# Nanobody substitutions against a Thermaerobacter death-on-curing family protein

The starting design was a nanobody (VHH) set against helices and adjoining loops of a death-on-curing family protein from Thermaerobacter. All structures and changes in binding described here came from computational prediction, not from experiments.

Target sequence: MNLTPAQILYLHELALEFGGGTPGILDPGRIEAAIARALQTAAGQPAYPSPFQRAAACAHSLARSHPFADANKRTAFLVLGLWLAAEGYLLDPPPHEAVQAMERVATGRWNEHELAHWAERWARRRPS

Starting nanobody: QVQLVESGGGLVQAGGSLRLSCAVSGRTFNIILMGWFRQAPGKEREFVATIVRSESFTLYADSVKGRFTISRDTAKNMVFLQMNSLKIEDTALYYCAVTRALESDDDDMIGSRGYWGQGTQVTVSS

Residues are numbered sequentially along each chain, not by an antibody scheme. CDR1 and CDR2 covered a largely hydrophobic target surface formed by Tyr10, Leu14, Phe18, Leu78 and Leu82, while CDR3 reached target Arg74, Phe77, Asp92 and Pro95. The nanobody's framework also took part, meeting target Ala85, Leu90 and the tail around Arg125.

1. The first candidate carried p.Asn30Leu in CDR1, where the asparagine rested against target Phe18. It was predicted to bind more weakly than the starting nanobody, which remained the working design. The complex could not be modelled reliably, so no new contacts could be read. Leucine usually suits an aromatic neighbour, but this loop position may prefer a polar side chain.

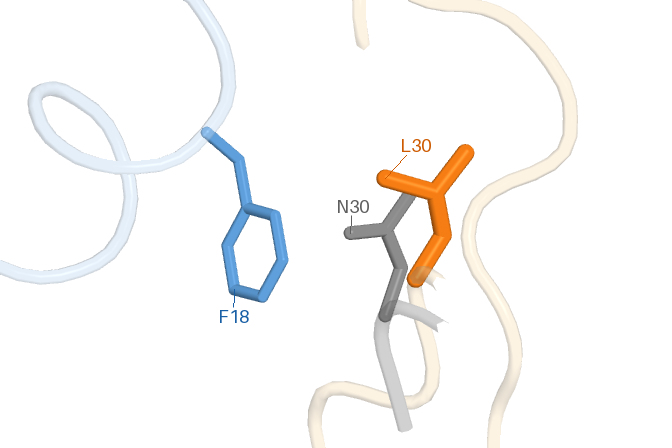
The p.Asn30Leu substitution beside target Phe18, with the old side chain in gray, the new one in orange and the target in blue. Throughout, dashed lines are the polar contacts of just the one model drawn; the text counts only contacts that most of the models share.

2. This candidate combined p.Ala101Met, p.Ile110Trp, p.Gly114Ile and p.Tyr115Met in CDR3. Ala101 had touched target Phe18 and Ile110 target Arg74; the Gly114 backbone had hydrogen-bonded to target Asp92, and Tyr115 had grazed target Leu90. The set came out behind in the prediction, with no dependable placement on the target. Three of the substitutions added considerable bulk, so crowding was plausible, though none could be blamed individually.

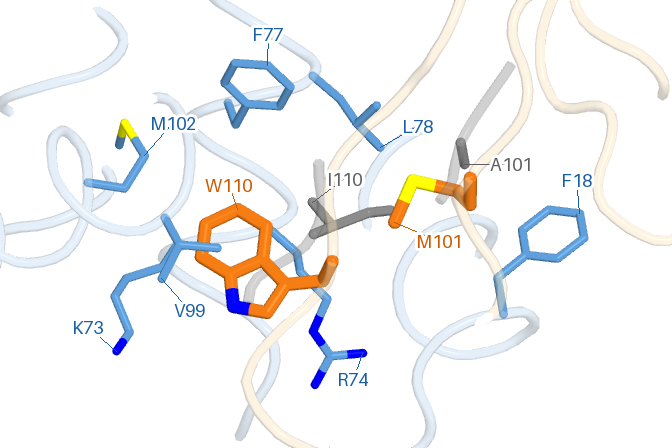
The p.Ile110Trp and p.Ala101Met substitutions among target residues including Phe18, Arg74, Phe77 and Leu78.

3. Here p.Arg53Tyr and p.Leu59Ile in CDR2 accompanied p.Asp107Ser and p.Gly114Lys in CDR3. Arg53 had lain across target Leu14 and Phe18 and formed a salt bridge with Glu17, while Leu59 had contacted target Met1 and Leu82. The backbones of Asp107 and Gly114 had bonded to target Arg74 and Asp92, respectively. The combination was computed to be unfavorable, and its binding geometry was uncertain. Tyrosine cannot replace arginine's positive charge, which may have contributed.

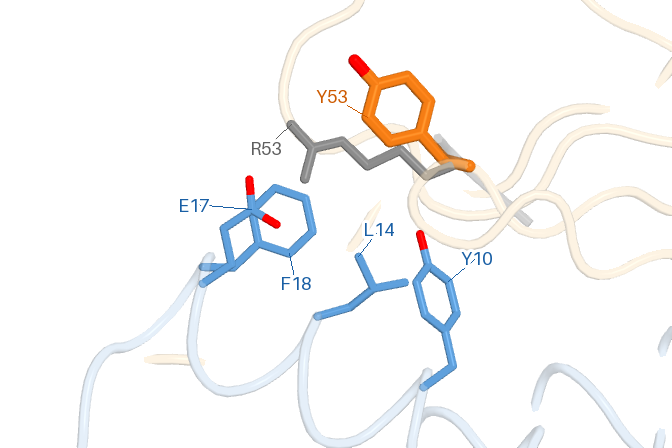
The p.Arg53Tyr substitution, overlaid on the earlier design's pose, near target Tyr10, Leu14, Glu17 and Phe18.

4. The substitutions p.Arg53Asn, p.Thr58Asp, p.Ala97Asp and p.Arg113Ser were made together. Arg53 had paired with target Glu17, whereas the other three had only brushed target Gln7, Leu90 and Asp92, in that order. Weaker binding was predicted, and no trustworthy arrangement emerged. Removing two positive charges and adding two negative ones may have been a poor match for a site containing Glu17 and Asp92.

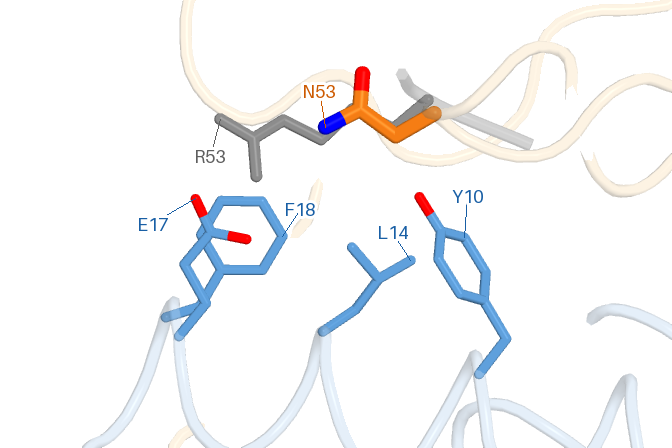
The p.Arg53Asn substitution with target Tyr10, Leu14, Glu17 and Phe18.

5. A single CDR2 substitution, p.Ser56Gly, removed a side chain that had no consistent contact with the target. The candidate was predicted to bind much more tightly and became the working design. Gly56 merely skimmed target Tyr10, too little to explain the gain. Glycine allows backbone angles that other residues resist, so it may have eased the turn between the nanobody's Arg53 and Phe57.

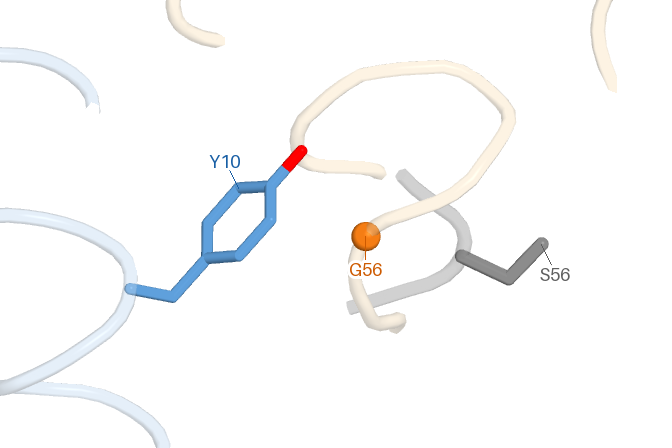
The p.Ser56Gly substitution next to target Tyr10.

6. With p.Asn30Ala, the CDR1 residue lying against target Phe18 was shortened. This was predicted to be harmful and was not kept. Ala30 still met Phe18, but the nanobody's Ile32 and Ala101 lost their packing against that ring. A polar group at position 30 may help hold the surrounding loops in place.

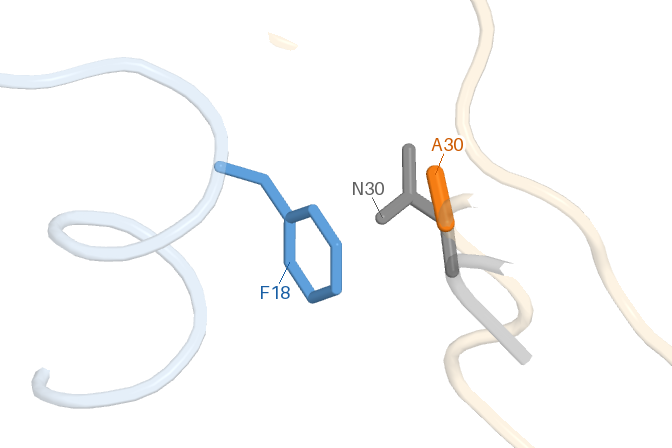
The p.Asn30Ala substitution beside target Phe18.

7. CDR3 received p.Asp107Lys, p.Arg113His, p.Gly114Asp and p.Tyr115Phe. Asp107 and Gly114 had made backbone hydrogen bonds to target Arg74 and Asp92, while Arg113 and Tyr115 had lightly touched target Asp92 and Leu90. The candidate came out far behind in the prediction and could not be positioned with confidence. Charge repulsion was a possible cause, since lysine was introduced near target Arg74 and aspartate near target Asp92.

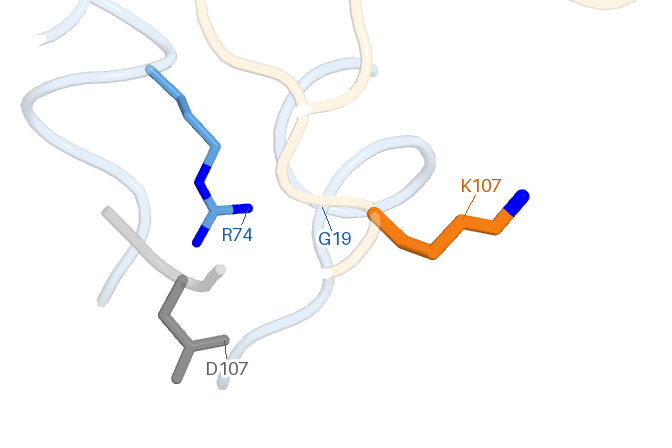
The p.Asp107Lys substitution, superimposed on the earlier design's pose, with target Gly19 and Arg74.

8. Next came p.Gly56Arg, p.Leu59Lys, p.Ser112Asp and p.Tyr115Leu. Leu59 had rested on target Leu82 and Ser112 on target Phe77; Gly56 and Tyr115 had made glancing contact with target Tyr10 and Leu90. Together they were computed to be strongly unfavorable. The model was too uncertain to show contacts, but placing charges against hydrophobic residues and giving up the flexible Gly56 could both have been costly.

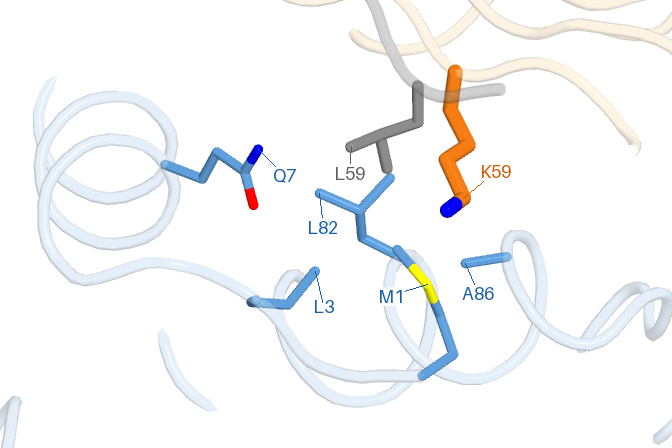
The p.Leu59Lys substitution among target Met1, Leu3, Gln7, Leu82 and Ala86.

9. In CDR2, p.Phe57Thr replaced a ring that lay against target Gln7, Tyr10 and Leu82. The nanobody was predicted to bind much more weakly, and its position on the target became unclear. Threonine was probably too small and polar to span those residues. Because this was the only substitution, the result pointed directly to Phe57.

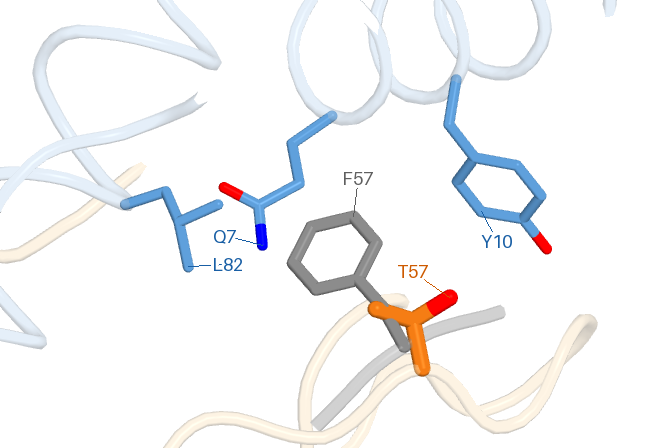
The p.Phe57Thr substitution, placed on the earlier design's pose, with target Gln7, Tyr10 and Leu82.

10. The pair p.Ile32Val and p.Leu102Lys altered CDR1 and CDR3. Ile32 had bridged target Phe18 and Leu78, and Leu102 had leaned on target Pro95. The pair was predicted to be very harmful, leaving no reliable complex to inspect. Valine shortens a hydrophobic contact and lysine puts a charge into one, so either could have been responsible.

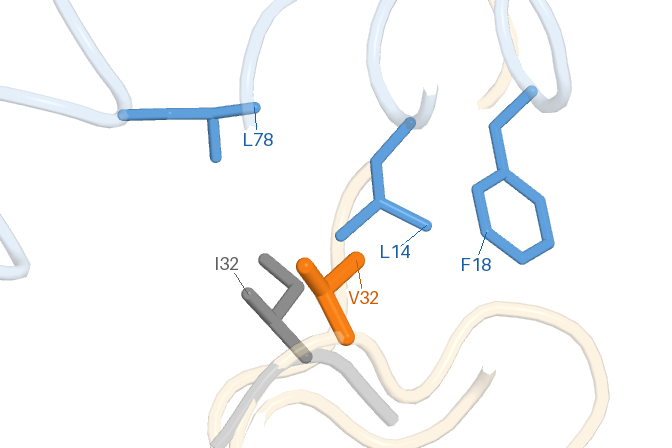
The p.Ile32Val substitution near target Leu14, Phe18 and Leu78.

11. Two CDR3 substitutions followed, p.Ile110Leu and p.Gly114Ala. Ile110 had contacted target Arg74 and Phe77, and Gly114 had made its backbone bond to target Asp92. This candidate came out far ahead in the prediction, and both substitutions entered the working design. Leu110 packed only against Arg74, while Ala114 kept the hydrogen bond and added packing with target Leu90 and Asp92. The nanobody's Phe37 and Thr99 also closed onto Leu90, although its Leu33 loosened from target Leu82. Alanine's methyl group may have filled a small gap, but its effect was not separated from that of Leu110.

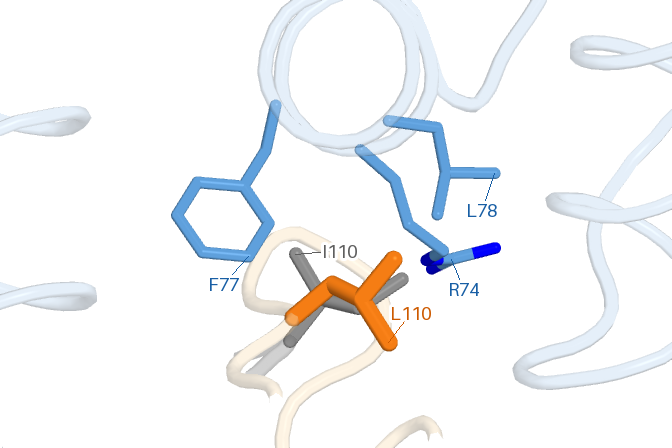
The p.Ile110Leu substitution with target Arg74, Phe77 and Leu78.

12. CDR1 was given p.Asn30Ser and p.Ile32Leu. Both original residues had touched target Phe18, and Ile32 had also reached target Leu78. Much weaker binding was predicted. No credible binding mode was found, so contacts could not explain why such conservative substitutions cost so much.

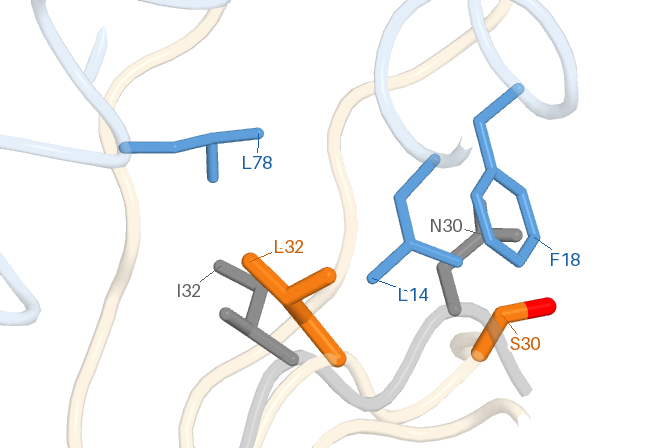
The p.Ile32Leu and p.Asn30Ser substitutions beside target Leu14, Phe18 and Leu78.

13. In CDR3, p.Thr99Arg was paired with the reversion p.Leu110Ile. Thr99 had sat against target Leu90, and Leu110 against target Arg74. The result was computed to be highly unfavorable. Arg99 hydrogen-bonded to the backbone of target Leu91, and Ile110 touched a broad target patch including Phe77, Val99 and Met102. However, Ile32 lost target Leu78, Phe37 lost target Gly88, and Arg45 lost its bond to the backbone of target Arg125. Accommodating the pair may have shifted the nanobody, trading established contacts for less useful ones.

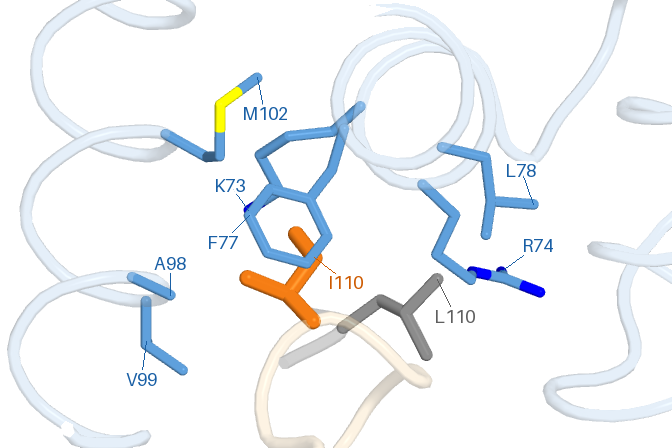
The p.Leu110Ile substitution among target residues including Lys73, Arg74, Phe77, Val99 and Met102.

14. This candidate joined p.Asn30Ser, p.Leu33Tyr and p.Met34Ala in CDR1 with p.Gly111Val in CDR3. Asn30 had contacted target Phe18, Leu33 had only grazed target Leu82 and Ala85, Met34 had no stable target partner, and Gly111 had brushed target Phe77 and Ala98. The set was predicted to be helpful and was carried forward. Tyr33 now packed against target Leu82 and Val111 against target Pro95; Ser30 scarcely reached Phe18, and Ala34 stayed off the target. Elsewhere, Phe47 gained target Met1 and Phe57 gained target Leu11, while Thr99 lost target Leu90. The larger side chains at 33 and 111 plausibly filled loose parts of the interface, though neither was tested alone.

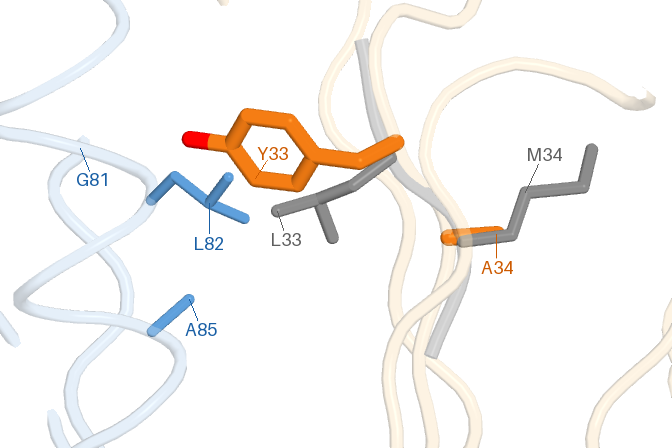
The p.Leu33Tyr and p.Met34Ala substitutions with target Gly81, Leu82 and Ala85.

15. The substitutions p.Ile32Leu and p.Leu102Val changed a CDR1 residue lying on target Phe18 and Leu78 and a CDR3 residue by then only just reaching target Pro95. The candidate came out about level in the prediction, and the working design was left unchanged. Leu32 kept both contacts and added target Leu14, while Val102 remained marginal. The nanobody's Asp108 gained a salt bridge with target Lys73, perhaps offset by its Asp106 approaching target Glu103. Ser30 and Leu32 coexisted here without the penalty seen in candidate 12, suggesting that their effect depended on the surrounding sequence.

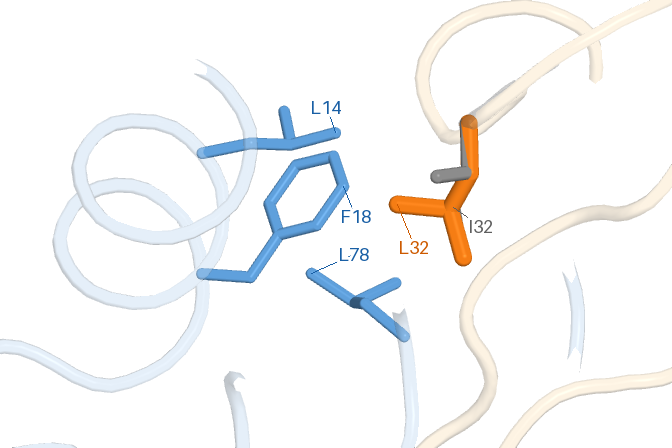
The p.Ile32Leu substitution with target Leu14, Phe18 and Leu78.

The best design overall was candidate 14, predicted to bind much more tightly than the starting nanobody through a confidently modelled interface. It carried p.Asn30Ser, p.Leu33Tyr, p.Met34Ala, p.Ser56Gly, p.Ile110Leu, p.Gly111Val and p.Gly114Ala.

Final nanobody: QVQLVESGGGLVQAGGSLRLSCAVSGRTFSIIYAGWFRQAPGKEREFVATIVRSEGFTLYADSVKGRFTISRDTAKNMVFLQMNSLKIEDTALYYCAVTRALESDDDDMLVSRAYWGQGTQVTVSS

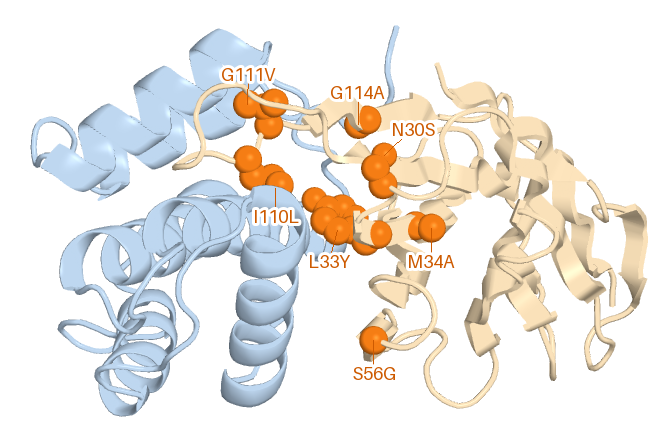
The whole final complex, with the target in pale blue, the nanobody in pale orange and side chains that differ from the start as orange spheres.

Against this target, the predictions favored close hydrophobic coverage of the helices. In CDR2, that meant an aromatic ring at 57 over target Tyr10 and Leu82, with a flexible glycine at 56; both were supported by single substitutions. The best design also placed aliphatic Ile32 and Leu110 on target Phe18 and Leu78, Tyr33 on target Leu82, Met109 on target Phe77 and Val99, Val111 on target Pro95, and a small alanine at 114 against target Leu90 and Asp92. Its Arg53, Arg113 and Glu44 formed salt bridges with target Glu17, Asp92 and Arg125, respectively. Framework Phe37, Arg45, Phe47 and Trp116 extended the interface but were never varied.

The predictions disfavored threonine at 57 and the nonpolar leucine or alanine at 30. With less certainty, because the substitutions came in groups, they also argued against removing Arg53, putting bulky or charged residues at 114, adding charges beside hydrophobic target surfaces at 59, 99, 102 or 112, and placing a positive charge near target Arg74.